# Residue replacements in a nanobody designed against a CBM2 domain-containing protein

The target is a CBM2 domain-containing protein from Catellatospora.

Target sequence: MISVRVRNTGTAPLAWTVRIQLPQGATVDGDWEADRSGQDGVWTFTPERGDLAPGASLTFGFIGRRGQGDFPVTCTVNGVACQAD

Starting nanobody, numbered sequentially along the chain: QVQLVESGGGSVQAGGSLRLSCAASGYTSSIGVMGWFRQAPGKEREGVAALPVSTGKGYYADSVKGRFTVSLDNAKNTVYLQMNSLKPEDTALYYCAAQRPSDSDENTISFVDYWGQGTQVTVSA

Modelled complex:
């Protein structure tokens, strides 16, 4: 179970794209508050309901199987690394 | 800290039903998402259901959609998993999980913060 918070600290609507790379063999079996695409351990999440308003935040998440734990999960929002919470 | 205690596991014949409970105690105001996981012998642990507390809407792994329902009783800080039309392949140790909400000003990724000890479900043919 993984959640990602996207934060718009700017003054304009944000078109966000989250890219998640999971360990080999991991799956994404269900998700909420985002549209999901991708395969083979690389997943892209995009807004269900348009751009994120200035000053707003959104949390989406997903569940699945953990793959081989030999390499870390990576996360970017528009190419910028997510912070671990 | 948060403590999670599962109950309601047992043995049932295929086609039967069980309801699991997960009681949360301690600093429960810090819970943002509740979830259910399972692990069968020789297999990796897998997510079964998740319930964001803010919406109360359940989300499911494809393998259990239409058969399992997750729900929350906020007054009791208890999450339930109603399991219907059980199959032998549902046999596993079932874990409750909880995740804190992020309140950071940054984009964040969050993992499970709290795990229960698990409750066994056995489904015989």
């Amino acid at each position: 179970m993984i959640s990602v918070r996207v934060r718009n600290t700017g003054t304009a609507p944000l078109a966000w794209t989250v890219r998640i790379q999971l360990p080999q063999g991991a799956t994404v079996d269900g998700d909420w508050e985002a549209d999901r695409s991708g395969q083979d351990g690389v997943w892209t999440f995009t807004p269900e309901r348009g751009d994120l308003a200035p000053g707003a935040s959104l949390t989406f998440g997903f569940i699945g199987r953990r793959g081989q734990g030999d390499f870390p999960v990576t996360c970017t929002v528009n190419g910028v690394a997510c912070q671990a919470d | 800290q948060v403590q999670l205690v599962e109950s309601g596991g047992g043995s049932v014949q295929a086609g039967g039903s069980l309801r699991l409970s997960c009681a949360a105690s301690g600093y429960t105001s810090s819970i943002g998402v509740m979830g259910w996981f399972r692990q069968a012998p020789g297999k990796e642990r897998e997510g079964v259901a998740a319930l964001p507390v803010s919406t109360g809407k359940g989300y499911y792994a494809d393998s259990v959609k239409g058969r399992f329902t997750v729900s929350l009783d906020n007054a009791k800080n208890t999450v339930y998993l109603q399991m219907n039309s059980l199959k032998p392949e549902d046999t596993a140790l079932y874990y409750c999980a909880a995740q804190r909400p992020s309140d950071s000003d940054e984009n964040t990724i969050s993992f499970v913060d709290y795990w229960g000890q698990g409750t066994q479900v056995t489904v015989s043919a």

All structures and outcomes described here are computed, not measured, and come from evaluating the binding interface of predicted complexes.

## Design 1: T108→P

With T108→P in the binder's CDR3, the modelled interface deteriorates sharply. T108 forms a backbone-to-backbone hydrogen bond with R5, in a strand of the target, whereas the proline variant cannot be placed reliably. Proline lacks an amide hydrogen and restricts the backbone, so it probably disrupts this strand-like pairing. The starting design remains the parent sequence, the best so far and the basis for comparison.

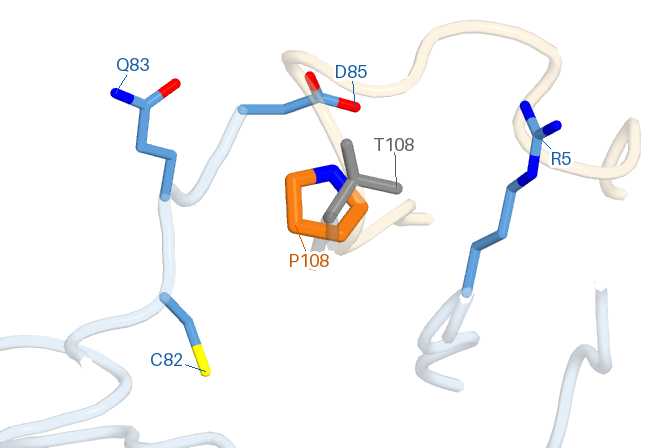
T108→P near target R5, C82, Q83 and D85, with the old side chain in gray, the new one in orange and target residues in blue. In every panel, a dashed line is a polar contact in that particular model; only those that persist from model to model count as bonds in the text.

## Design 2: Q99→V and N107→M

The CDR3 replacements Q99→V and N107→M give a design predicted to bind much worse. Binder Q99 hydrogen-bonds to target S3 and the backbone of M1. Binder N107 hydrogen-bonds to the target's R7 backbone, rests against V77 and pairs its own backbone with Q83. No dependable binding mode emerges for the variant. Removing the side-chain amides is a plausible cause, though the two effects cannot be separated. Both replacements are discarded.

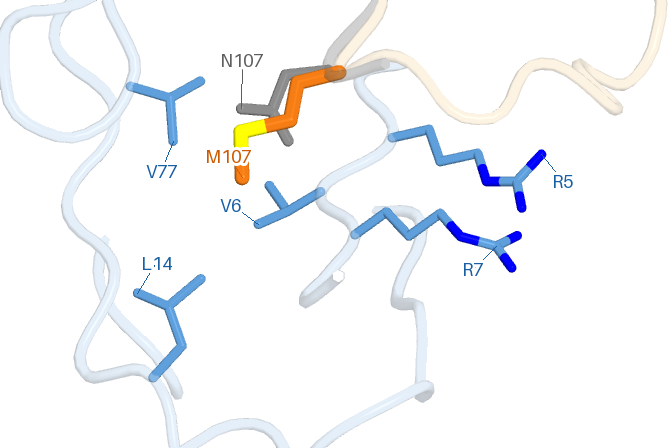
N107→M with target R5, V6, R7, L14 and V77.

## Design 3: P101→V and T108→I

When P101→V and T108→I are made together in CDR3, the modelled interface improves. Binder position 101 only grazes target D85, before and after. I108 keeps the backbone bond to target R5 and adds packing against Q83 and D85, perhaps because its larger nonpolar side chain covers more of that strand. Elsewhere, binder D105 gains a salt bridge with target R7, while binder S110 loses its hydrogen bond to D85. Neither replacement can take sole credit, and both enter the parent sequence.

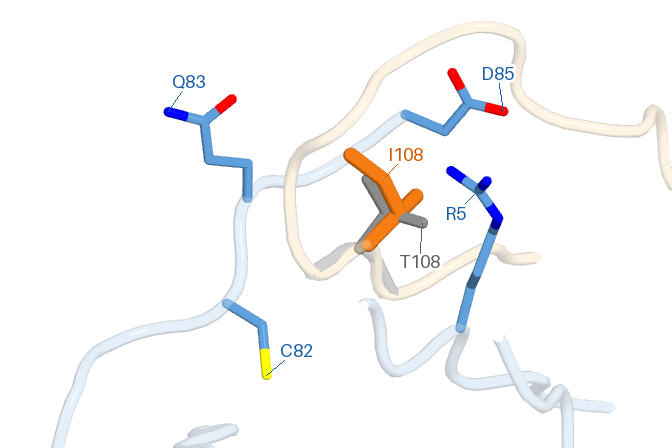
T108→I with target R5, C82, Q83 and D85.

## Design 4: E106→W

Predicted binding is much worse after E106→W in CDR3. Glutamate and tryptophan both lie against target Q83, so the local contact does not explain the loss. More distant contacts shift: binder E44 and Y59 lose hydrogen bonds to the target's G67 backbone and E33, respectively, and binder D62 approaches the like-charged target D29. The bulky ring may alter how the whole nanobody sits. E106 is retained.

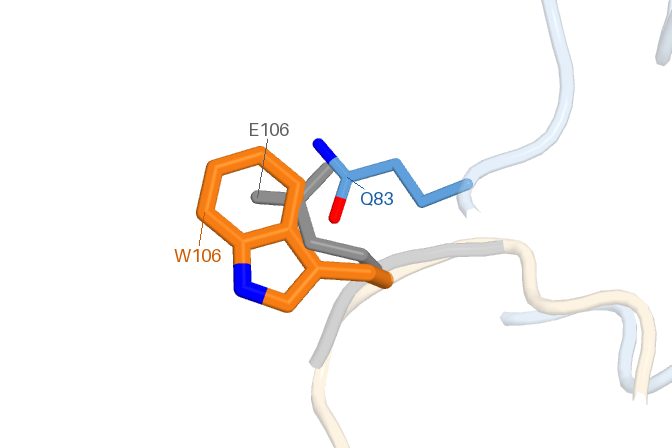
E106→W beside target Q83.

## Design 5: I108→D

The modelled interface deteriorates with I108→D in CDR3. Aspartate preserves the backbone bond to target R5 and the packing on Q83 and D85, but brings a negative charge close to that of D85. Binder S110 regains its hydrogen bond to D85, while the salt bridge from binder D105 to target R7 and the backbone bond from binder D62 to target D29 disappear. Charge repulsion is a likely contributor, and I108 stays.

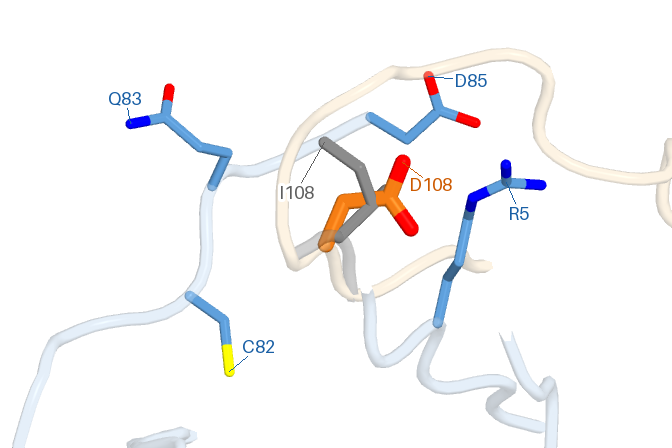
I108→D with target R5, C82, Q83 and D85.

## Design 6: N107→D

A design carrying only N107→D in CDR3 is predicted to bind far worse. Like asparagine, D107 hydrogen-bonds to the target's R7 backbone, touches V77 and pairs with the Q83 backbone, so the contacts leave the result unexplained. Aspartate has nearly the same shape but is charged and lacks a side-chain hydrogen-bond donor, which may be costly beside a backbone and a nonpolar valine. The parent sequence is unchanged.

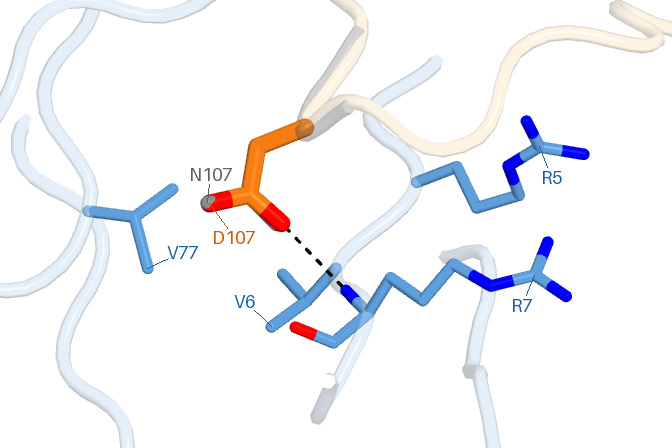
N107→D with target R5, V6, R7 and V77.

## Design 7: I108→N and F111→A

Combining I108→N with F111→A, both in CDR3, makes the modelled interface deteriorate. N108 maintains the backbone bond to target R5 and the contact with Q83, but no longer packs on D85. Binder F111 lies against the nonpolar target residues I2 and V73, whereas alanine merely brushes M1, I2 and R66. Binder Y59 and D62 also lose hydrogen bonds to target E33 and D29. Reduced packing at either replaced position could contribute, and neither replacement is kept.

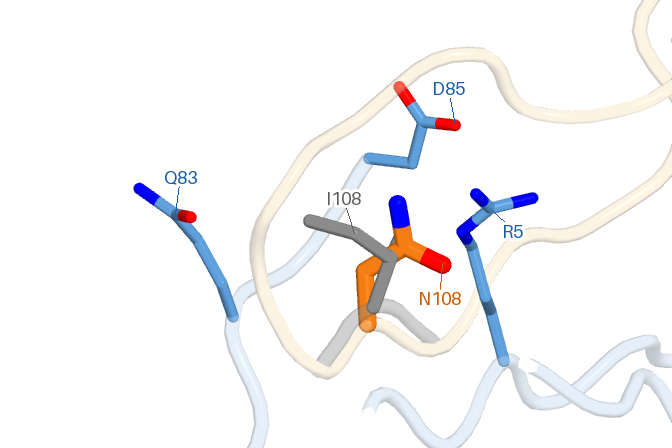
I108→N with target R5, Q83 and D85.

## Design 8: N107→K

N107→K in CDR3 causes a large deterioration of the modelled interface. The prediction no longer settles on a reliable complex, so the contacts of N107 with target R7, V77 and Q83 have no counterpart to compare. Since a negative and a positive replacement each fare badly alone, the site probably favors a compact, neutral amide. N107 remains in the parent sequence.

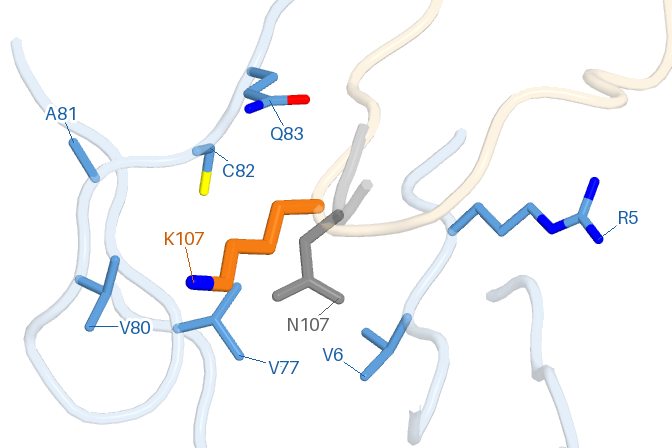
N107→K with target R5, V6, V77 and V80 through Q83.

## Design 9: S102→L and F111→D

With S102→L and F111→D in CDR3, predicted binding is about the same. Binder S102 has only marginal contact with target D85, while leucine packs on S3 and R5 and hydrogen-bonds to R5 through its backbone. D111 keeps contact with target I2, gives up V73 and forms a salt bridge with R66 in a target loop. Binder R100 gains a salt bridge with target D85, but binder Y59 and D62 lose their bonds to target E33 and D29. Gains and losses may cancel, and the pair is not adopted.

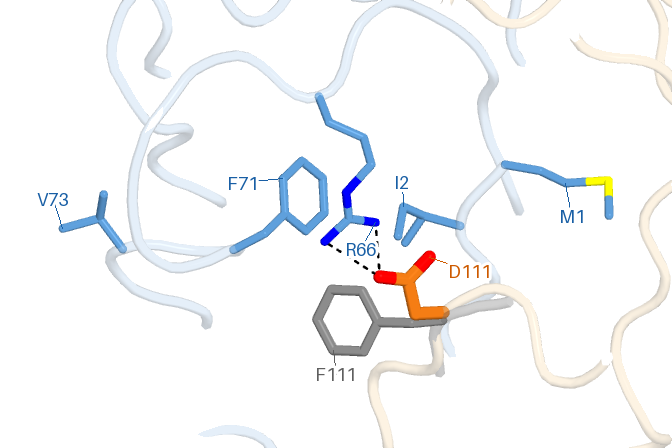
F111→D with target M1, I2, R66, F71 and V73.

## Design 10: V33→I

The nanobody is predicted to bind better with V33→I in CDR1. Both residues pack against target M1, and the one change noted elsewhere is that binder P52 stops packing on target W32. No new contact accounts for the gain, although isoleucine's extra carbon may fill the space beside the methionine more snugly while preserving valine's branched shape. I33 joins the parent sequence.

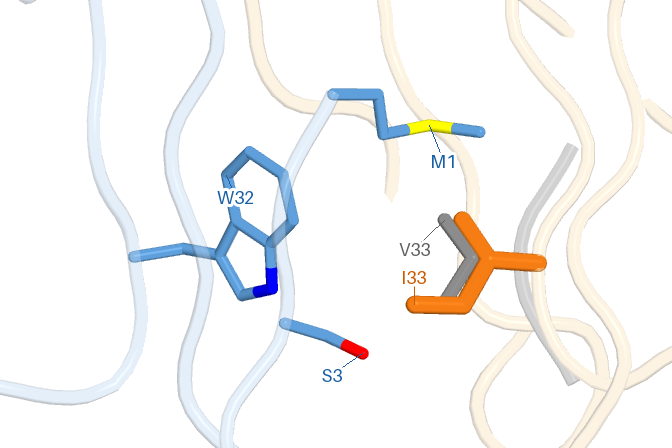
V33→I with target M1, S3 and W32.

## Design 11: I33→F and E106→D

Pairing I33→F in CDR1 with E106→D in CDR3 yields a design predicted to bind worse. F33 keeps the contact with target M1 and extends to S3, W32 and T59. D106 still rests on target Q83 and adds a backbone hydrogen bond to R5. The added contacts therefore do not explain the outcome. The aromatic ring may crowd its site, or the shorter acid may fit less well, but neither is tested alone. Both are dropped.

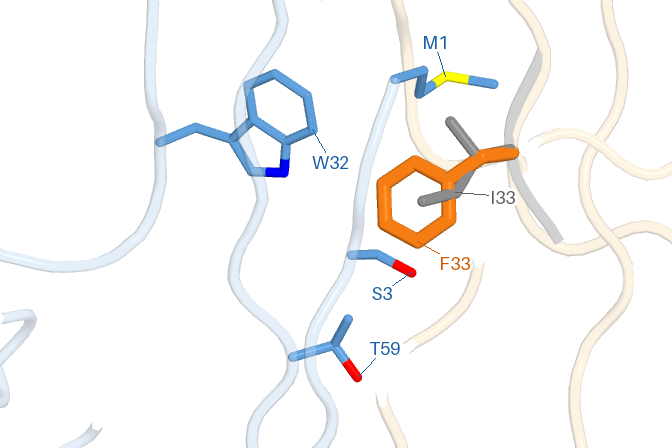
I33→F with target M1, S3, W32 and T59.

## Design 12: K57→R

The modelled interface is essentially unchanged by K57→R in CDR2. Lysine has no persistent contact with the target, and arginine only just reaches target E33. Exchanging one positive side chain for another at the rim of the site probably matters little. The parent sequence keeps K57.

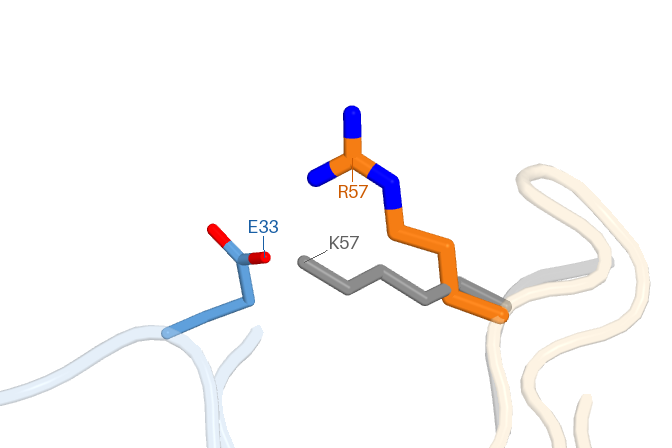
K57→R near target E33.

## Design 13: S110→P

After S110→P in CDR3, the design is predicted to bind much worse. Binder S110 pairs its backbone with target S3 and also hydrogen-bonds to D85, whereas the variant has no well-defined position on the target. Proline removes both the amide hydrogen and the hydroxyl, and probably breaks the strand pairing, as inferred at binder position 108. The replacement is not carried forward.

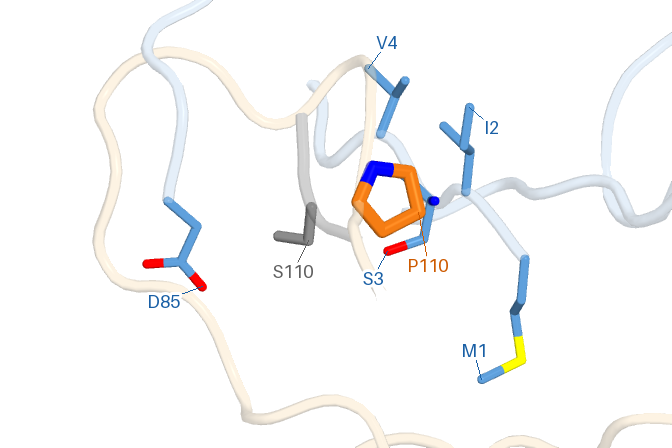
S110→P, laid onto the parent's pose, with target M1, I2, S3, V4 and D85.

## Design 14: G32→K and P52→I

Introducing G32→K in CDR1 and P52→I in CDR2 improves the modelled interface. Binder position 32 makes no lasting target contact as either residue. P52 hardly reaches target W32, but isoleucine packs against it, a good match for an aromatic surface. In addition, binder E44 hydrogen-bonds to the target's R66 backbone, binder V101 packs on target R5, and the backbone of binder S102 switches its bond from R5 to D85. I52 offers the more direct explanation, but its effect is not isolated. Both replacements pass into the parent sequence.

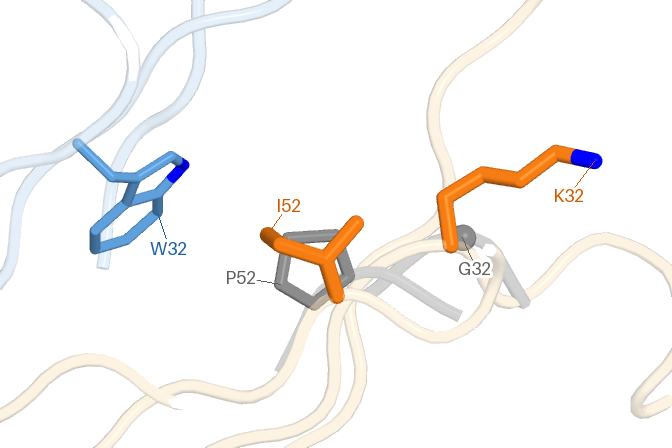
P52→I and G32→K, shown with target W32.

## Design 15: D105→E and N107→L

The modelled interface deteriorates severely when CDR3 carries D105→E and N107→L. In the parent sequence, binder D105 forms a salt bridge with target R7 and touches T9, while N107 engages R7, V77 and Q83. The variant's placement is too uncertain to assign contacts. Glutamate conserves the charge, whereas leucine cannot make side-chain hydrogen bonds. Earlier results make the loss of N107 the likelier cause, without clearing E105. Neither is kept.

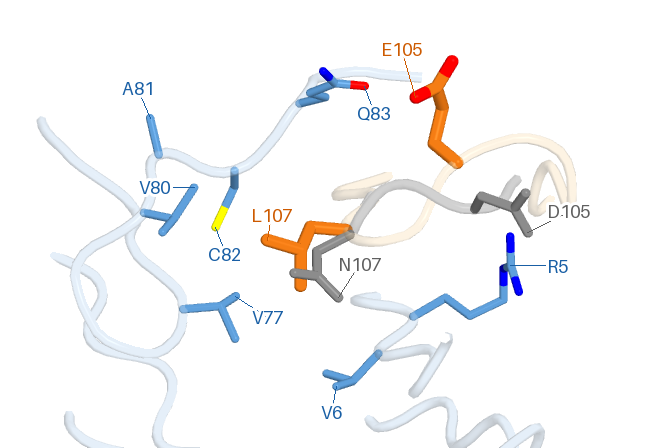
N107→L and D105→E, shown with target R5, V6, V77 and V80 through Q83.

## Design 16: S110→P

Made in the current parent sequence, the CDR3 replacement S110→P again gives far worse predicted binding. Serine here pairs with the backbone of target S3 and both hydrogen-bonds to and packs on D85. With proline, a trustworthy complex once more fails to emerge. The replacements gained in CDR1 and CDR2 apparently cannot compensate for disturbing this stretch of backbone, and S110 stays.

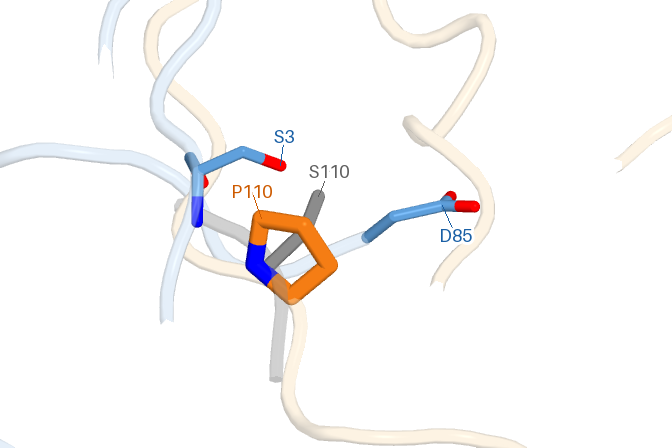
S110→P with target S3 and D85.

## Design 17: I33→L and V112→L

I33→L in CDR1 together with V112→L in CDR3 leads to a steep deterioration of the modelled interface. Both binder positions pack on target M1 before and after, and L33 also reaches W32. Binder F111 gains contact with target F71. However, binder Q99 loses its hydrogen bond to the M1 backbone, and binder E44 loses its contacts with target R65 and R66. The leucines may reshape the pocket around M1 unfavorably, though their separate roles are unknown. The parent sequence stands.

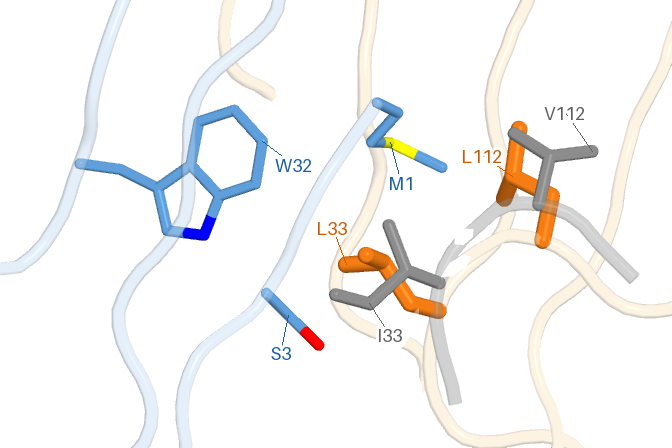
I33→L and V112→L, shown with target M1, S3 and W32.

## The resulting nanobody and what the target favors

The best sequence overall is design 14, which carries G32→K, V33→I, P52→I, P101→V and T108→I. Its complex is predicted with confidence, and it is expected to bind far better than the starting design.

Final sequence: QVQLVESGGGSVQAGGSLRLSCAASGYTSSIKIMGWFRQAPGKEREGVAALIVSTGKGYYADSVKGRFTVSLDNAKNTVYLQMNSLKPEDTALYYCAAQRVSDSDENIISFVDYWGQGTQVTVSA

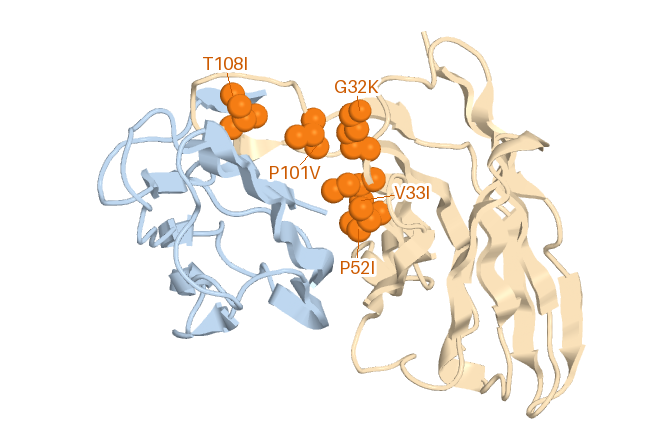
The whole final complex, with the target in pale blue, the binder in pale orange and side chains that differ from the start as orange spheres.

The predictions favor a CDR3 that pairs like a strand with the target. Binder positions 108 and 110 bond to the backbones of target R5 and S3, and positions 107 and 109 to those of Q83 and D85. Proline is strongly disfavored at 108 and 110. Position 107 does best with asparagine, since every design replacing it fares far worse. At 108, nonpolar isoleucine is preferred to an acid beside target D85. Binder I109, never varied, packs on target I2, V4, C75 and C82. The neighboring F111 covers I2 and V73, although aspartate, reaching R66, is tolerated alongside L102.

Around target M1, the predictions favor branched nonpolar residues, with isoleucine at binder position 33 and valine at 112, supported by binder F37 and the hydrogen bonds of Q99. Target W32 is covered by binder A50, I52 and Y59, and the acidic binder residues D103 and D105 meet target R5 and R7. Tryptophan at binder position 106 is best avoided, as are the tested combinations with phenylalanine or leucine at 33, which add contacts yet are predicted to bind worse.